# Designing a minibinder against a bacterial phycobilisome protein

The target is a bacterial phycobilisome protein.

Target sequence: MTQQKLNIHSLKQYLKNRSPIELIEDITELFSKIQPVKDYYQIKVYPENEKELIAKCKKSIEHEFFPSRGLGKIRLAAAKKAIAEYKKLCKADSNLIDAMLFYVEQGVKFTDAYGEINESFYMSMEGMYEKAVIIIIKAGLEDEFRERCRKIMLDTSDMGCGFHDTLCEIYEENF

Starting binder sequence: EVEDILEELEEILNDDDDDLLDDDDREEIREFLERYLRPLAENYRATGSEEAYREFREMAYEFRRFVREIRRARLLAQ

All structures and outcomes here come from calculation, so each verdict reflects a predicted interface and not a measured affinity.

## Helix 3 and the target's acidic surface

The first mutant, R72E in the binder's third helix, is strongly disfavored by the calculation relative to the starting design, our initial reference. R72 hydrogen-bonds to the backbone of target E173 and to target N174. A glutamate cannot donate those bonds, and although it still lies against E173, it puts negative charge beside negative charge. Binder L9 also loses contact with target M123, and binder L75 with target K138. Repulsion and lost hydrogen bonds probably both contribute, and R72 stays.

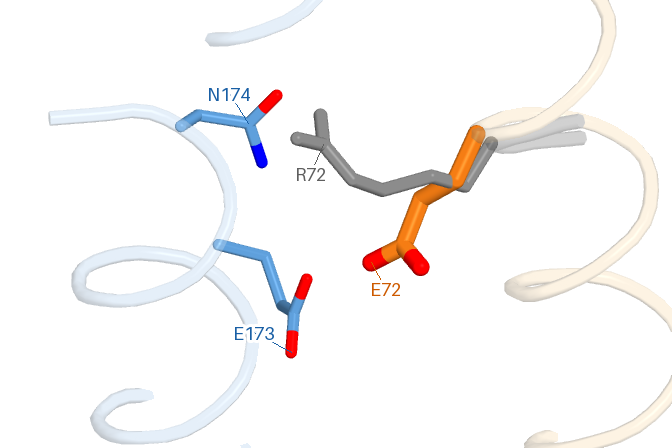
R72E beside target E173 and N174, with the old side chain in gray, the new one in orange and target residues in blue. The close-ups each come from a single predicted structure, whose polar contacts are dashed; the text follows the consensus of the predictions, so the two can differ.

Computed binding goes down with R65T, two turns earlier on the same helix. The arginine forms a salt bridge with target E169, whereas the threonine finds no lasting partner, presumably because it is short and uncharged. A new contact between binder E8 and target S120 does not make up the difference, and the reference is unchanged.

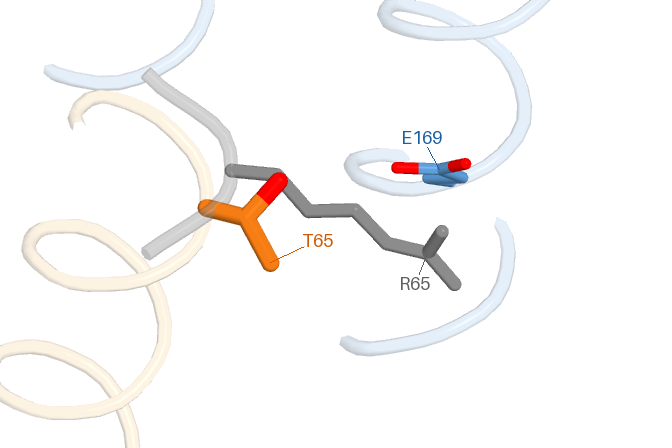
The R65T substitution, shown with target E169.

R71H, also in helix 3, is predicted to stabilize the complex. The arginine's salt bridge with target E130 becomes a histidine hydrogen bond to the same residue, and the ring rests against both E130 and target I134. This position faces a spot where a carboxylate adjoins a hydrophobic side chain, and a compact, polar ring may serve that mixed surface better than a long, flexible cation. This mutant becomes the reference.

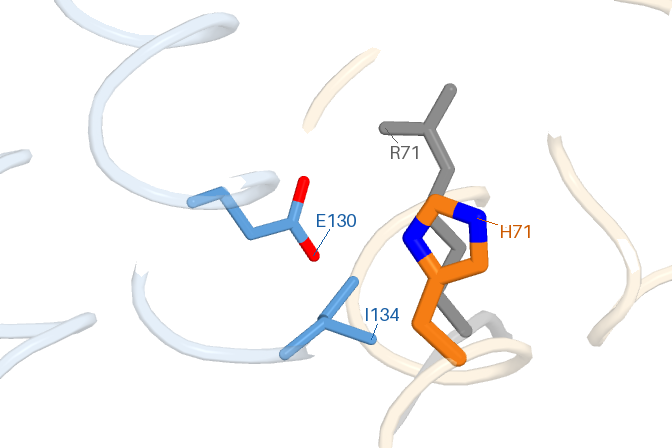
The R71H substitution, with target E130 and I134.

Y61R leaves computed binding about where it was. The tyrosine, on helix 3, hydrogen-bonds to target E169. The arginine instead pairs with target E119 and hydrogen-bonds to the backbone of target C161, while binder I5 picks up a contact with target S120. One set of polar interactions seems to have been traded for another of similar worth, so the reference keeps its tyrosine.

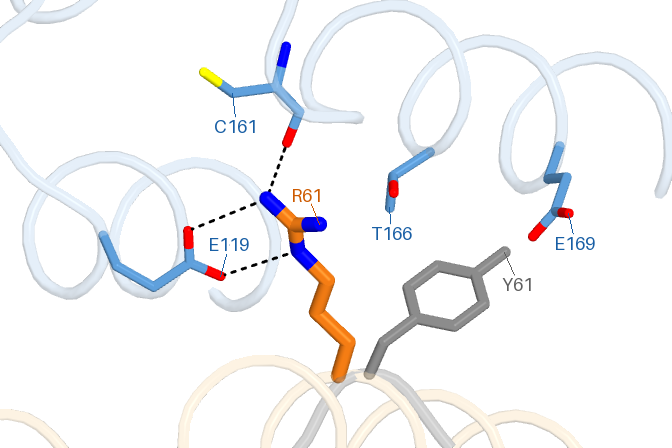
Y61R among target E119, C161, T166 and E169.

## Around target E119 and K80

At the binder's N-terminus, E1H makes no appreciable difference to the prediction. E1 has a hydrogen bond to the backbone of target E119, but the histidine makes no persistent contact, and binder I5 comes away from E119 too. Chain ends are often mobile, which may be why this bond counts for little. The substitution is not kept.

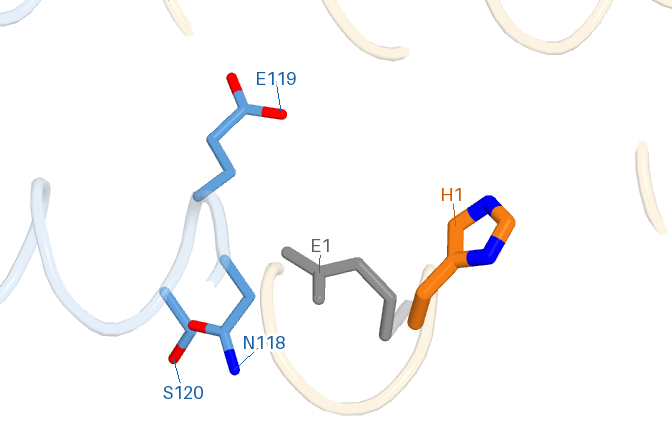
E1H, shown with target N118, E119 and S120.

The helix 3 mutant R57Q is predicted to bind more weakly. R57 lies along target E119 and forms a salt bridge with it, while the glutamine only grazes target E119 and C161. The binder also shifts. Its I5 leaves target M123 and meets target N118, its E8 loses target K80 and S124, and its D18 gains a salt bridge with target K131. R57 may therefore help hold the whole binder in register, and it is retained.

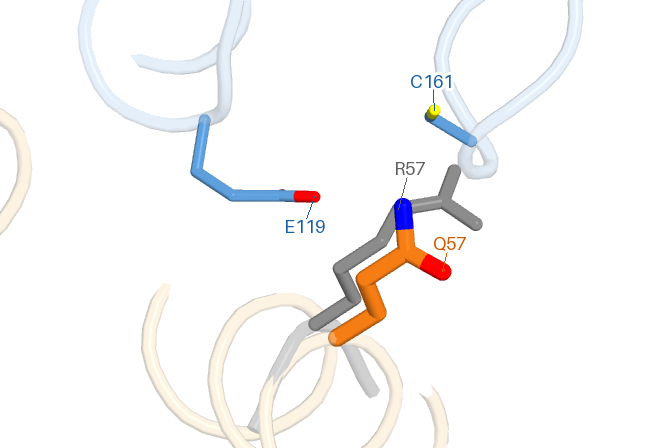
R57Q near target E119 and C161, with the old binder superimposed on the new pose.

Computed binding falls steeply with E11K, a charge reversal in helix 1. E11 forms a salt bridge with target K80, and the lysine has no stable contact with the target. Again the binder moves: its E8 gives up target K80 and S124 for N118, its I5 loses target M123 as its I12 arrives there, and its L9 meets target E119. A plausible reading is that the acidic E8 and E11 position helix 1 against target K80, and a positive charge upsets that arrangement. The mutant is dropped.

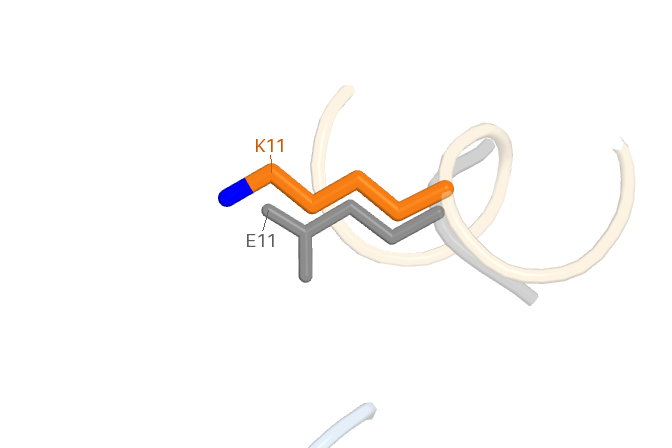
E11K, with the old binder overlaid on the new pose and no target residue near enough to draw.

The triple mutant E1D+I5V+Y61R is favored by the calculation. At the N-terminus, D1 lacks the glutamate's hydrogen bond to the backbone of target E119. In helix 1, the smaller V5 keeps the isoleucine's contacts with target E119 and M123 and adds S120. In helix 3, R61 gives up the tyrosine's bond to target E169, forms a salt bridge with target E119, and sits against target C161 while bonding to its backbone.

Y61R alone is neutral, and the other two substitutions are not tested singly, so the gain cannot be assigned to any one of them. All three pass into the new reference, alongside R71H.

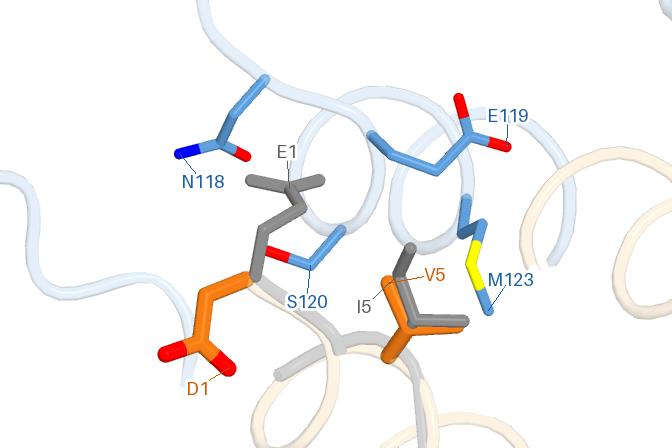
I5V and E1D, with target N118, E119, S120 and M123.

## Helix 1 and the loop that follows it

L20R is predicted to destabilize the complex severely. In the reference, this loop leucine makes a hydrophobic contact with target I134. With arginine, the calculation cannot place the binder reliably, so there are no new contacts to interpret. A charged group would plausibly be a poor partner for an isoleucine, especially with target K138 nearby. The leucine stays.

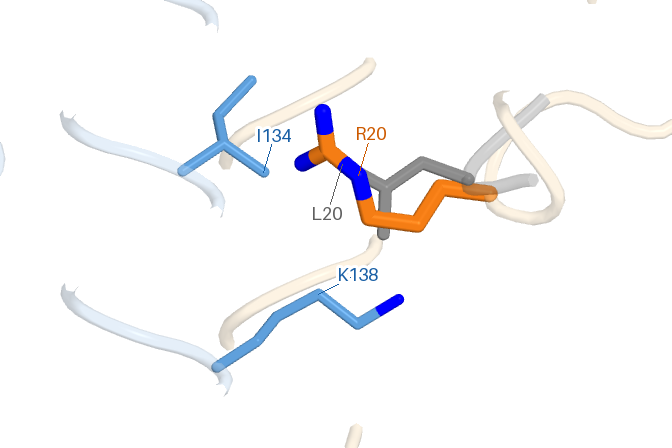
The L20R substitution, shown with target I134 and K138.

E8D, in helix 1, is heavily disfavored by the calculation. E8 forms a salt bridge with target K80 and leans on target S124, whereas the mutant yields no trustworthy binding geometry. Aspartate keeps the charge but is a methylene shorter, so lost reach is a reasonable suspicion, though no contacts are available to confirm it. The reference stands.

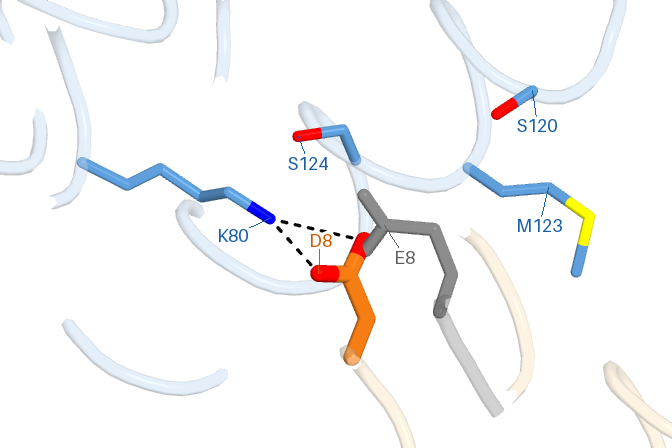
E8D, with target K80, S120, M123 and S124.

With L9F+D19Q+Y53I, computed binding drops sharply. In the reference, L9 in helix 1 touches target M123, D19 in the loop pairs with target K138, and Y53 in helix 3 just brushes target E119. The mutant's placement is too uncertain to show what replaces these contacts. Crowding by the phenylalanine, loss of the aspartate's charge or an effect of the isoleucine on its helix could each contribute. They cannot be separated here, and none of the substitutions is carried forward.

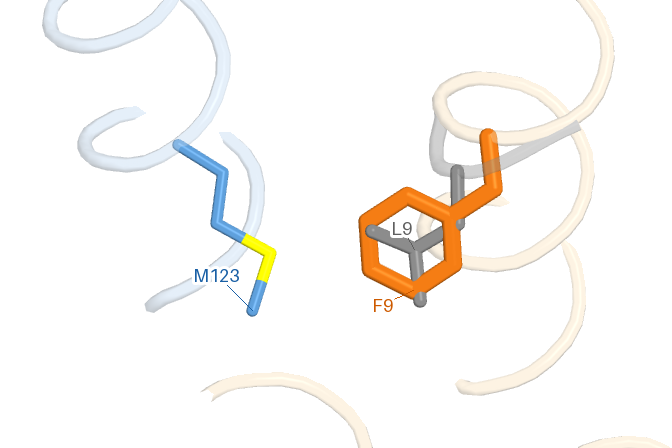
The L9F substitution, shown with target M123.

## Helix 3 over target M123 and I134

The R64L mutant is predicted to bind more tightly. R64 lies against target M123 and forms a salt bridge with target E126. Leucine keeps the methionine contact and gives up the salt bridge, while binder R61 gains a contact with M123 and binder E8 one with target S120.

The useful part of R64 may have been its aliphatic stem. Leucine offers similar nonpolar surface without a charge to desolvate, and may leave more room for R61 one turn away. R64L joins the reference.

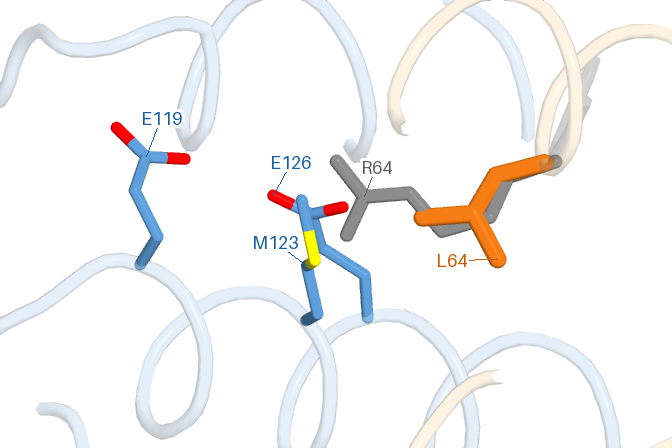
R64L, with target E119, M123 and E126.

H71R, which restores the starting residue, lowers computed binding. The histidine hydrogen-bonds to target E130 and nestles against both E130 and target I134. The arginine recovers the salt bridge and also touches I134, but lacks the close packing against E130. Elsewhere, binder E8 exchanges target S120 for M123. Histidine has now been preferred in two backgrounds, suggesting that the ring's fit matters more here than a full positive charge. H71 remains.

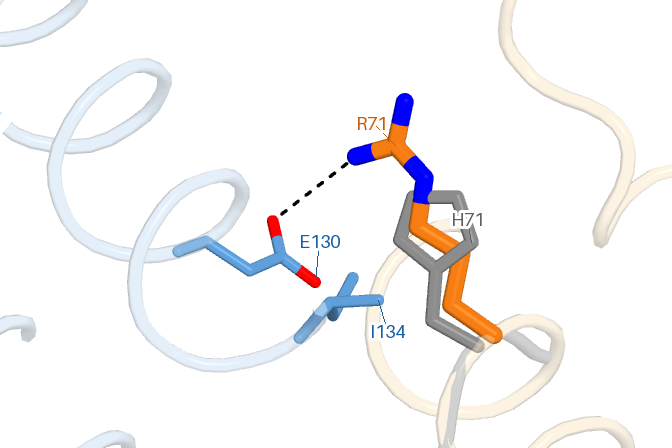
H71R beside target E130 and I134.

## Acidic positions on helices 1 and 2

The calculation is essentially indifferent to E7D in helix 1. Neither glutamate nor aspartate engages the target in a sustained way, so shortening the side chain probably has little to disturb. The reference keeps E7.

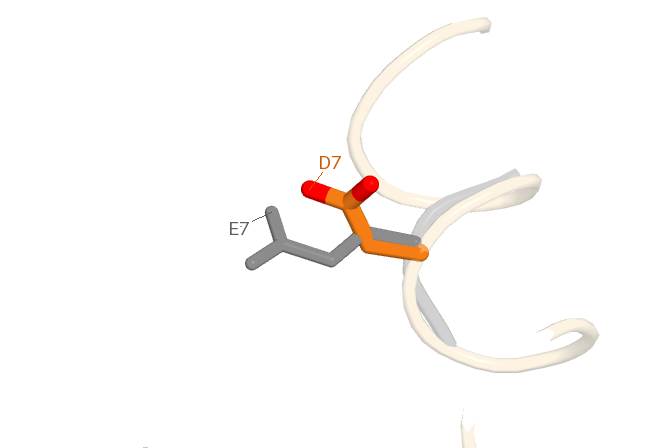
E7D, with no target residue close enough to be shown.

Computed binding also holds level with E28D in helix 2. The charge is conserved, and neither side chain has a regular partner on the target, consistent with a position outside the interface. This substitution is not adopted either.

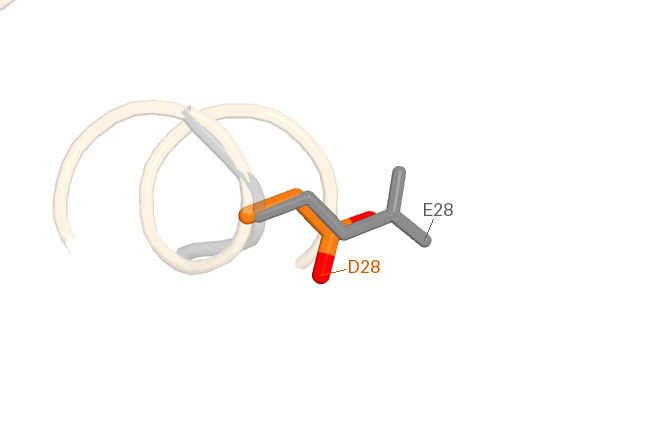
E28D, with no target residue within drawing distance.

E8D, now made in the reference that carries L64, is predicted to weaken binding. This time the model can be interpreted. The glutamate pairs with target K80 and lies against target S120 and S124, while the aspartate only hydrogen-bonds to S120. Other contacts go too: binder E11 loses its salt bridge with target K80, binder V5 leaves target S120, and binder R61 leaves target M123.

The penalty is less severe than in the earlier background, but both results suggest that this position needs glutamate's length. E8 is retained.

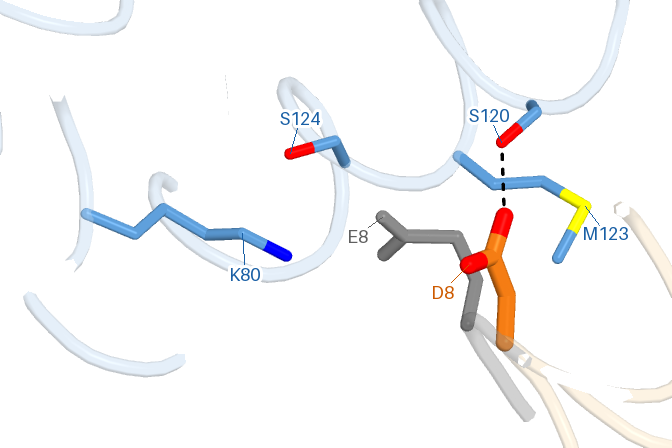
E8D in the L64 background, with target K80, S120, M123 and S124.

D4N, near the start of helix 1, has little effect on predicted binding. Aspartate and asparagine both make only glancing contact with target S120, so the charge appears dispensable. Binder E8 loses its own contact with S120 at no evident cost, and the reference stays as it is.

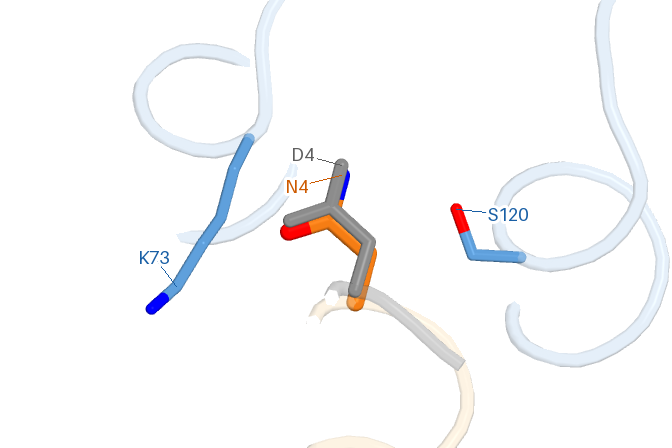
D4N, shown with target K73 and S120.

## The interface as a whole

The best design of the run is E1D+I5V+Y61R+R64L+R71H, which is predicted to bind far more tightly than the starting design and has a confidently modelled interface.

Final binder sequence: DVEDVLEELEEILNDDDDDLLDDDDREEIREFLERYLRPLAENYRATGSEEAYREFREMAREFLRFVREIHRARLLAQ

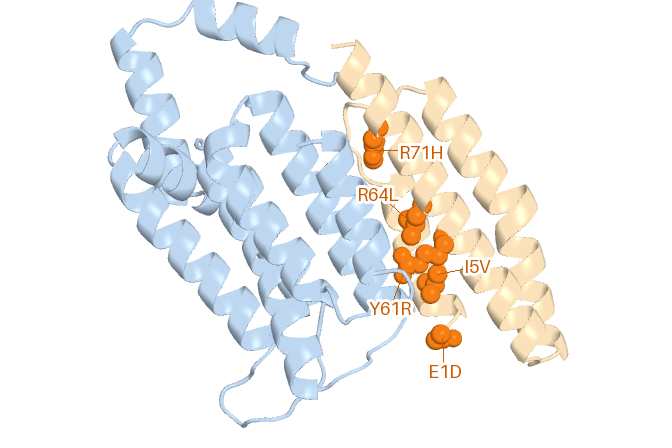
The whole final complex, with the target in pale blue, the binder in pale orange and side chains that differ from the start as orange spheres.

The predictions favor a binder that brings arginines to the target's acidic surface. On helix 3, R57 lies against target E119, and R61 bridges target E119 and E126 while bonding to the C161 backbone. Binder R68 pairs with target E169, and binder R72 donates hydrogen bonds to target N174 and the E173 backbone. R65 is also preferred to threonine, although it is not among the final contacts.

Opposite the target's lysines, the favored design is acidic. Binder E8 and E11 share target K80, with glutamate preferred over aspartate at position 8. In the loop, binder D15, D17 and D19 meet target K131, K87 and K138 respectively, though none of these pairs is tested alone.

Over the target's hydrophobic residues, the predictions favor mostly uncharged side chains of moderate size. Binder V5 and L64 cover target M123, binder L20 and L75 gather around target I134, and binder H71 spans the boundary between target I134 and E130. At positions 64 and 71, such a residue does better than an arginine with a salt bridge.

The changes to avoid, by these calculations, are reversing the charge of binder E11 or R72, shortening E8, replacing R57 or R65 with a shorter neutral residue, and putting arginine in place of L20. The single substitutions tried at binder positions 1, 4, 7 and 28 make little predicted difference.